The target is a phosphatidylglycerol/phosphatidylinositol transfer protein from Funneliformis: MGTVYTYGSIIPPTKLQVTFSPEVPVAGQMDEVTISGKFTKDITENTELVVAFIDSNGAALADPTKLPACTGSGCSIKAGEQYTQTVEIQAPDSIPHSTDIFIVMGNSKTDVIGCAYVKL

The starting binder is a nanobody: EVQLVESGGGLVQAGGSLRLSCAASGSLYVIILMGWYRQAPGKQRVVVASIRSGGSTKYSNSVKGRFTISRDNAKNTVYLQMNSLKPEDTAVYYCWLKLFGSEKYWGQGTQVTVSS

Computed backbone of the complex, before any changes:
């Protein structure tokens, strides 16, 4: 369902829990994605979710979707608190077999809070 | 800055085996794909094998059944176990990886020479 990836040499990102509605994204349509978990870092208005559909050669099928991880002015979820958010994404117009979905939550390339990989 | 450190190349008799290793370090992010290319003398660099974050693998037709790619996520290391080597496998083997949202990074290459 999701995968935790090693990030640098210190602490790997925590696995995001991810569900889709429809459960399998339909090419060209909006899909609701629910992301959840408890994390070791604060999630703030500057924290982003990045969602990408990646083919078997590592190429993105469409431009990645970038969304705020925490909506609402002054939004903050403290480390250790339960995080849950539902967002809408646009699925690519074509979704080949062996496509993966990568979901990354973080403040920067060096400050990743969590990630998941979903095998379609 | 990403660094790729390759090891395991060398000279081996046909029918033999070698294991290549490639350790990634530096400003890593989310690794989405790792793999090996090779370049024989006078030829273009071509894919040998790749492994996705979830463990799915792909192989060129010329190495299927003889080569096995694997990875150790804790060490950010990819391996290529090369069995039943043939003279046609002689090439410089290049490790590479692709980070989420970024370009490919390449190793310096390691020579593999298979004598008949």
């Amino acid at each position: 369902m999701g995968t935790v990836y090693t990030y640098g040499s210190i602490i790997p990102p925590t696995k995001l829990q991810v569900t889709f509605s429809p459960e399998v994204p339909v090419a060209g349509q909006m899909d609701e994605v629910t992301i959840s978990g408890k994390f070791t870092k604060d999630i703030t208005e500057n924290t982003e979710l990045v969602v990408a559909f990646i083919d078997s050669n590592g190429a993105a099928l469409a431009d990645p979707t970038k969304l705020p991880a925490c909506t609402g002015s002054g939004c903050s979820i403290k480390a250790g608190e339960q995080y849950t958010q539902t967002v809408e994404i646009q699925a690519p117009d074509s979704i080949p077999h062996s496509t993966d979905i990568f979901i990354v939550m973080g403040n920067s390339k060096t400050d990743v809070i969590g990630c998941a990989y979903v095998k379609l | 800055e990403v660094q790729l450190v390759e090891s395991g190349g060398g000279l081996v008799q046909a029918g033999g085996s070698l294991r290549l290793s490639c350790a990634a370090s530096g400003s890593l992010y989310v690794i989405i794909l790792m793999g090996w290319y090779r370049q024989a003398p006078g030829k273009q660099r071509v894919v040998v094998a790749s492994i996705r974050s979830g463990g799915s693998t792909k192989y060129s037709n010329s190495v299927k059944g003889r080569f096995t790619i694997s990875r150790d996520n804790a060490k950010n290391t990819v391996y290529l176990q090369m069995n039943s080597l043939k003279p046609e496998d002689t090439a410089v083997y290049y490790c590479w990886l692709k980070l989420f949202g970024s370009e490919k990074y390449w190793g310096q290459g390691t020579q593999v020479t298979v004598s008949s």

Residues are numbered sequentially along each chain, without an antibody numbering scheme. Every structure and effect described here comes from a computer prediction, not from measurement.

The site combines hydrophobic strand residues of the target, including V50, A52, F102 and V104, with a polar stretch from S56 to G58 and the acidic D100. The nanobody approaches with all three binding loops: CDR1 presents Y29, V30, I32 and L33, CDR2 presents R52, S53 and K58, and CDR3 presents K98 and F100.

Step 1 is S53A, which likely makes the nanobody a tighter binder than the start. The CDR2 serine lies against target Y5 and F102, and the alanine keeps only the F102 contact. A methyl group plausibly suits that aromatic ring better than a hydroxyl with no hydrogen-bond partner on the target. S53A is carried forward.

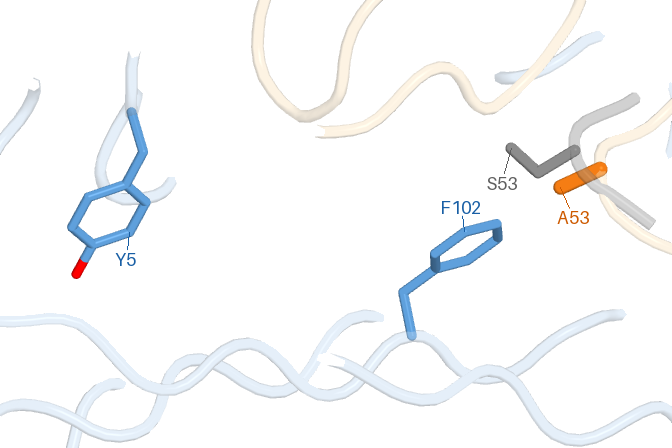
S53A beside target Y5 and F102, with the old side chain gray, the new one orange and target residues blue. In every panel, a dashed line is a polar contact in that particular model; the text follows the consensus of the predictions, so the two can differ.

In step 2, the sequence containing R52T/A53S is predicted to bind far more loosely than the best design so far. The pair undoes the previous swap and removes an arginine that touches target S56, hydrogen-bonds to the backbone of target S98 and forms a salt bridge with target D100. No reliable complex emerges to show what replaces these contacts, and both swaps are dropped.

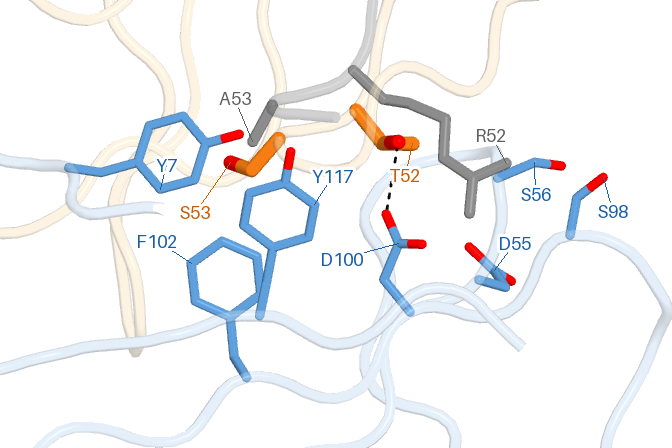
R52T/A53S with target S56, S98, D100 and F102.

Step 3 tries R52T alone, and predicted binding drops. Threonine retains only the contact with target S56. The backbones of binder A53 and G54 gain hydrogen bonds to target Y117 and D100, respectively, but in this setting they apparently do not repay the arginine's lost contacts. The loss is smaller than in step 2, again favoring alanine at 53. R52 stays.

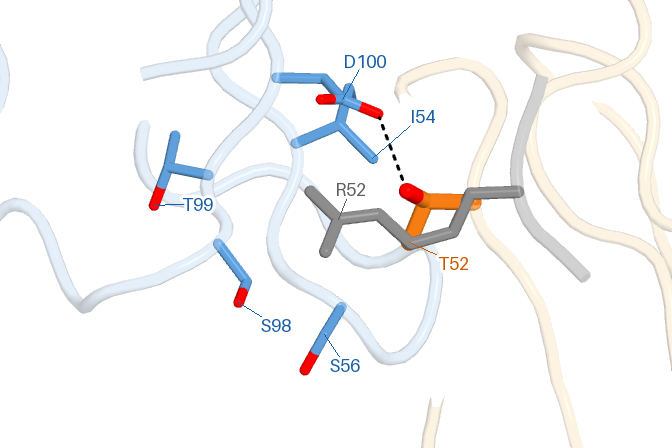
R52T with target S56, S98 and D100.

Step 4 gives the S102E variant, computed to bind about as well as the best design so far. The CDR3 serine has no lasting contact, whereas glutamate forms a salt bridge with target K109 and the binder shifts position. An exposed charge pair may gain little over contact with water, and the swap is not kept.

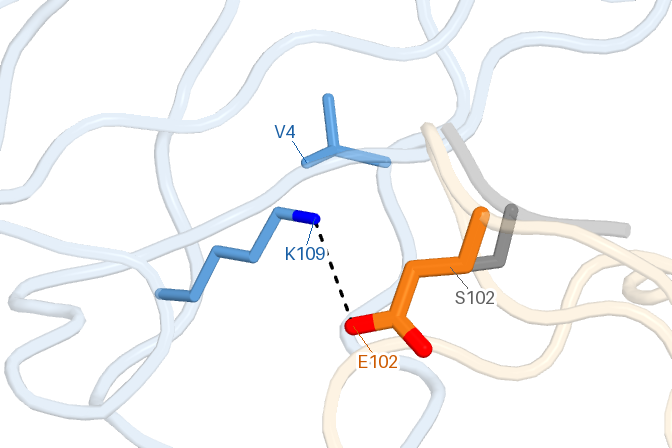
S102E with target V4 and K109.

With R52H in step 5, predicted recognition is far poorer. Histidine is shorter than arginine and mostly uncharged, so it is unlikely to reproduce the salt bridge to target D100. The complex is too uncertain to explain why histidine fares worse than threonine, and the swap is rejected.

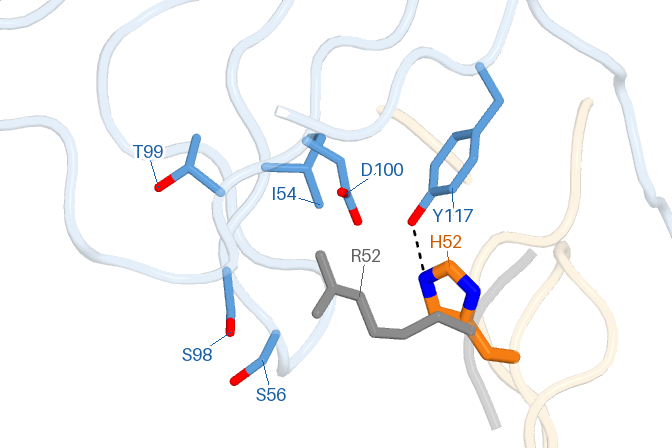
R52H with target S56, S98, D100 and Y117.

In step 6, the modelled Y29W variant binds about as favorably as the best design so far. At this stage the CDR1 tyrosine only grazes target Y7 and P13. Tryptophan rests against target K109 and V112 and makes a backbone hydrogen bond with target G8. The larger ring fits, but brings no evident gain, so Y29 remains.

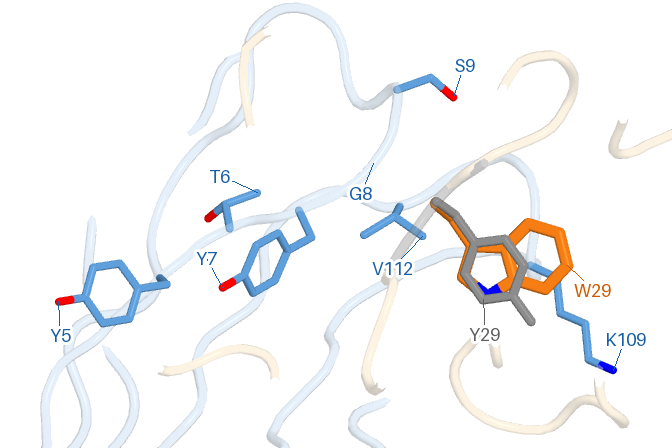
Y29W with target G8, K109 and V112.

Step 7, A53Y/F100Y, likely makes a much looser binder. Binder A53 sits against target F102, while binder F100 in CDR3 meets target V50, A52, F102 and V104. Tyrosine could crowd the first position or bring an unwelcome hydroxyl to the second. With two swaps and no trustworthy structure, the cause is unresolved, and neither is kept.

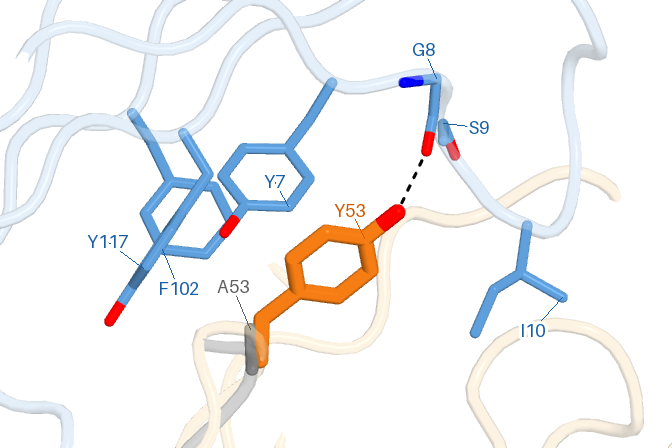
A53Y with target Y7, F102 and Y117.

In step 8, the sequence containing F100L is expected to bind more tightly. Leucine trades the phenyl ring's hydrophobic partners for target I54, and binder Y29 now reaches target V104. The smaller side chain may let CDR1 and CDR3 share this surface more comfortably. F100L joins S53A in the best design so far.

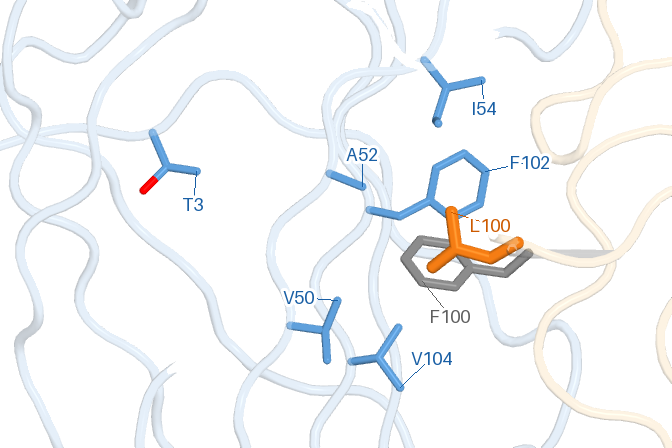
F100L with target V50, A52, I54, F102 and V104.

Given S56T in step 9, predicted binding stays level. Serine and threonine at this CDR2 position both hydrogen-bond to target K119. The added methyl finds no new partner, and the serine is retained.

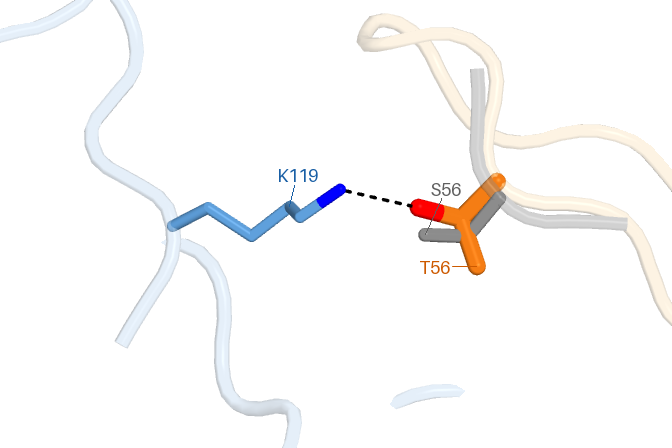
S56T with target K119.

The E103D variant of step 10 is predicted to be much the same in binding as the best design so far. Neither acid holds a persistent contact from this CDR3 position, so shortening it has little to affect. E103 stays.

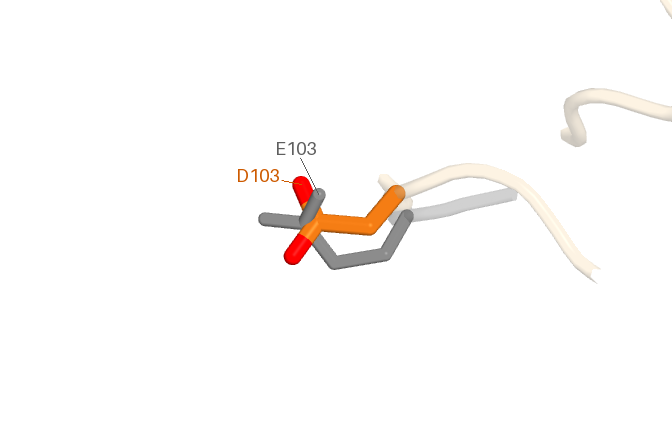
E103D, with no target residue close enough to be drawn.

With Y29F in step 11, computed recognition is poorer. Like the tyrosine, phenylalanine lies against target V104, K109 and V112, and it adds a backbone hydrogen bond with target G8. Elsewhere, binder S56 loses its bond to target K119. The local contacts do not explain the decline, and the swap is discarded.

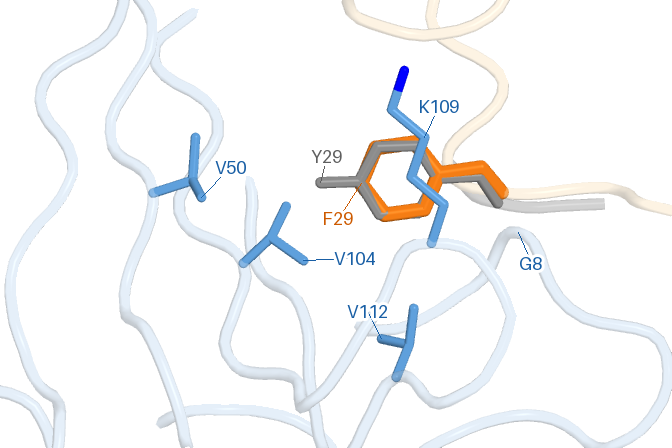
Y29F with target G8, V104, K109 and V112.

In step 12, the modelled I32P/S56A variant binds far less favorably. Binder I32 in CDR1 contacts target G58 and F102, and proline there could distort the loop. Alanine at binder position 56 cannot supply the hydroxyl that bonds to target K119. No dependable structure results, the two effects cannot be separated, and both swaps are dropped.

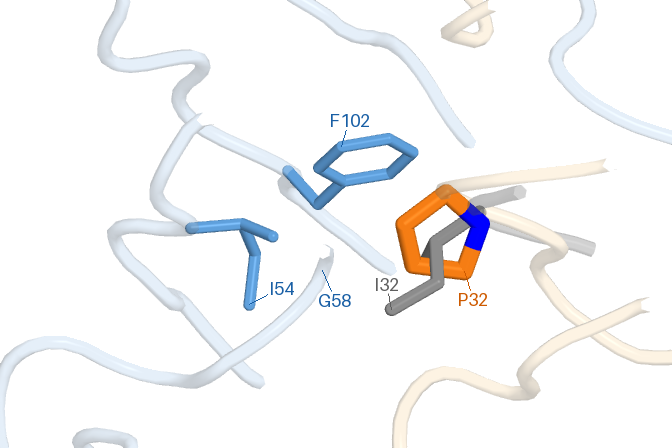
I32P with target I54, G58 and F102.

Step 13, L28M/R52L, likely leaves the binder neither tighter nor looser. Methionine in CDR1 only brushes target K109, as the leucine does. L52 gives up the salt bridge but nestles against target D55, S56 and D100. The backbones of binder A53 and G54 bond to target D100, and binder L33 reaches target G58. Against this, binder S56 and K58 lose hydrogen bonds to target K119 and S56, respectively, and binder L100 leaves target I54. The pair is not kept, but it suggests that other contacts can stand in for the salt bridge.

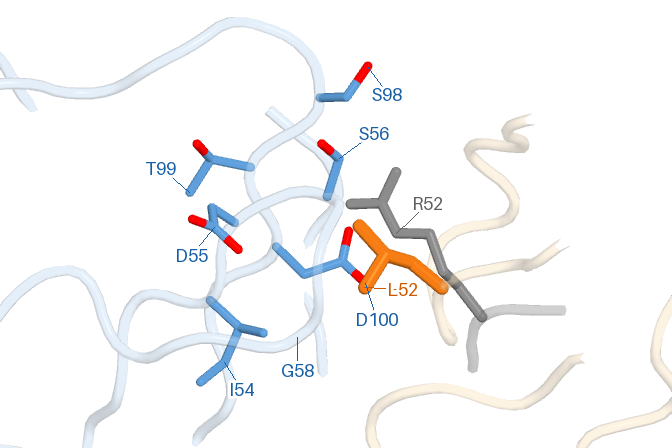
R52L with target D55, S56, S98 and D100.

In step 14, the sequence containing Y29L is predicted to bind more loosely. Leucine abandons target V104, K109 and V112 and only skims the target stretch from Y7 to I10. A large ring seems necessary to hold that patch, although Y29F shows that not every ring serves equally. Y29 stays.

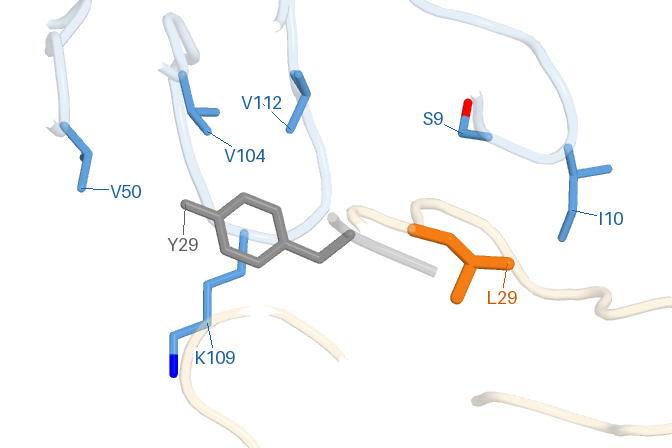
Y29L with target S9, I10, V104, K109 and V112.

Given L28Y in step 15, expected binding is about unchanged. Tyrosine exchanges a faint contact with target K109 for firmer ones with target Y7 and G8, while binder V30 loses touch with target C115. Gain and loss may cancel, and the swap is set aside.

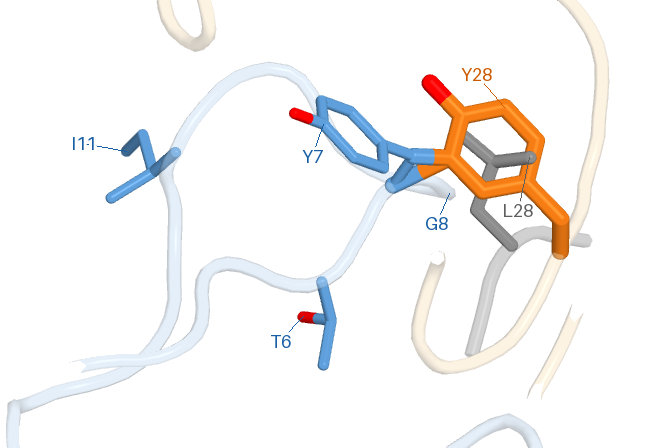
L28Y with target Y7, G8 and I11.

The I31F variant of step 16 is computed to be a far weaker binder than the best design so far. The CDR1 isoleucine has no regular partner on the target, and phenylalanine scarcely reaches target F102. Binder K98 gains a hydrogen bond to the backbone of target G58, while binder S56 loses its bond to target K119. These changes hardly account for so large a loss; perhaps I31 supports the loop's shape. It is retained.

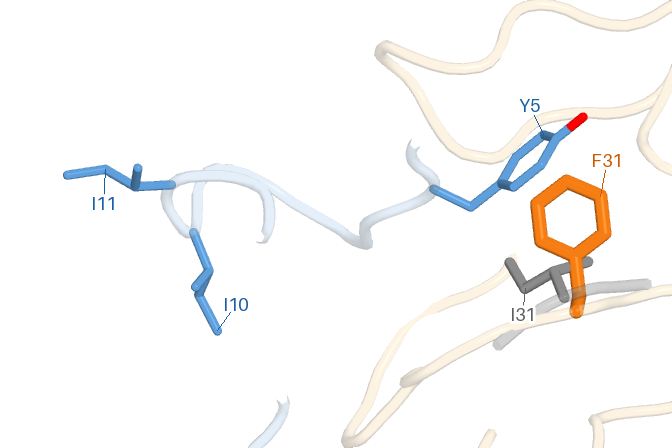
I31F with target Y5, I10 and I11.

With G54F in step 17, predicted recognition is poorer. The CDR2 glycine lightly touches target Y117 and K119, whereas phenylalanine presses against both and against target V4 and V118. Despite the broader contact, its bulk may hinder the seating of the loop, and it is rejected.

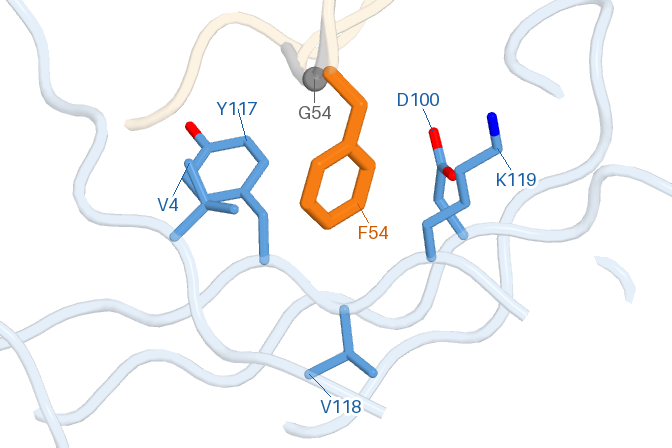
G54F with target V4, Y117, V118 and K119.

In step 18, the modelled G54S variant binds about as favorably as the best design so far. Serine settles against target Y117 and K119, and binder A53 gains contact with target Y7. The position seems to have room for a small side chain without rewarding it, so the glycine stays.

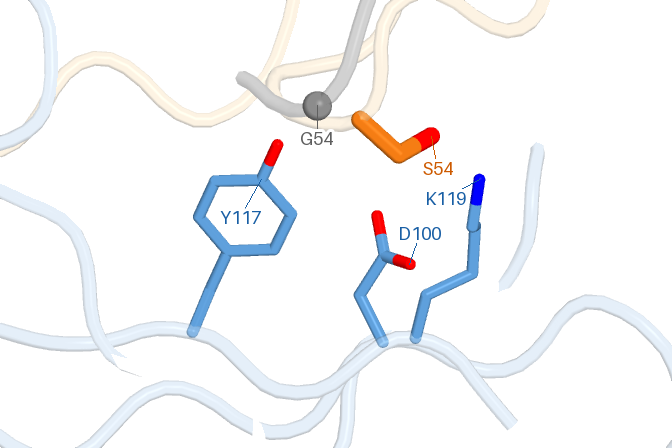
G54S with target D100, Y117 and K119.

Step 19, I32V/R52T, likely makes a tighter binder. Valine keeps the contacts with target G58 and F102 and adds target I54. Threonine touches only target S56, giving up the salt bridge, but the backbone of binder G54 bonds to target D100. Binder S56 also bonds to target S98 and binder L33 reaches target G58, while binder V30 leaves target C115. Two smaller side chains may let the loops sit closer. R52T was unfavorable alone in step 3, but that preceded F100L, and I32V is never tried alone, so the credit belongs to the pair in this setting. Both swaps are kept.

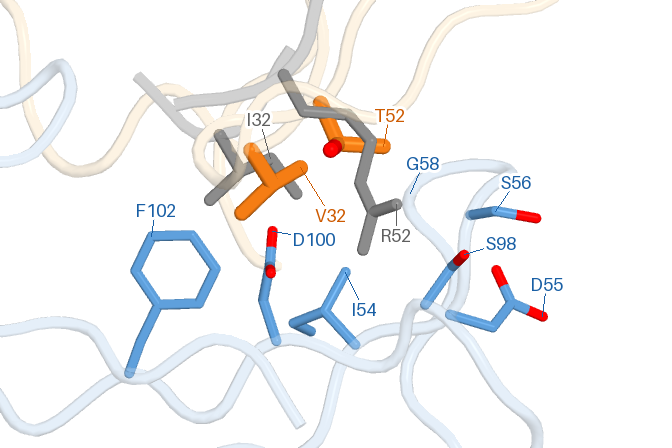
I32V/R52T with target I54, S56, G58, S98, D100 and F102.

The best design overall carries I32V/R52T/S53A/F100L and is predicted to bind far better than the start, with moderate confidence in its interface: EVQLVESGGGLVQAGGSLRLSCAASGSLYVIVLMGWYRQAPGKQRVVVASITAGGSTKYSNSVKGRFTISRDNAKNTVYLQMNSLKPEDTAVYYCWLKLLGSEKYWGQGTQVTVSS

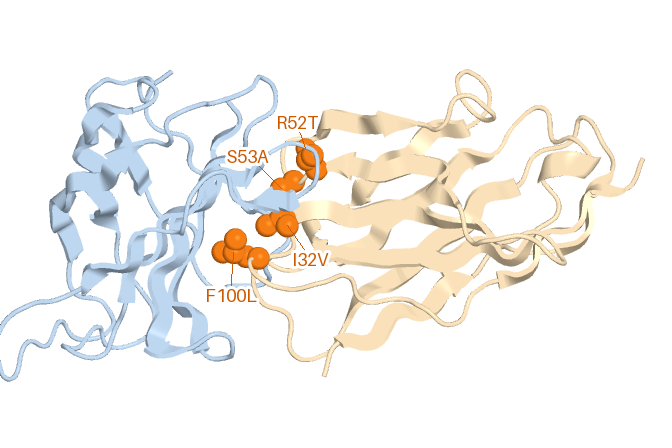
The whole final complex, with the target pale blue, the binder pale orange and side chains that differ from the start as orange spheres.

Against this target, the predictions favor compact nonpolar side chains over the hydrophobic strands. Binder V30, V32 and A53 surround target F102, and binder L100 meets target A52 and I54. Binder position 29 takes a large ring against target V104, K109 and V112, with tyrosine preferred to phenylalanine or leucine and tryptophan level in an earlier setting.

At the polar edge, the predictions favor hydrogen bonds: from binder K58 to target S56 and N57, from binder K98 to the backbone of target G58, and from binder S56 to target S98. Target D100 can be served by arginine at binder position 52 or, in the right setting, by the CDR2 backbone with threonine at 52. The predictions disfavor histidine at binder position 52, phenylalanine at 31 or 54, and the pairs A53Y/F100Y and I32P/S56A. Added bulk and an extra salt bridge bring no predicted gain here, and every swap that is kept makes a side chain smaller.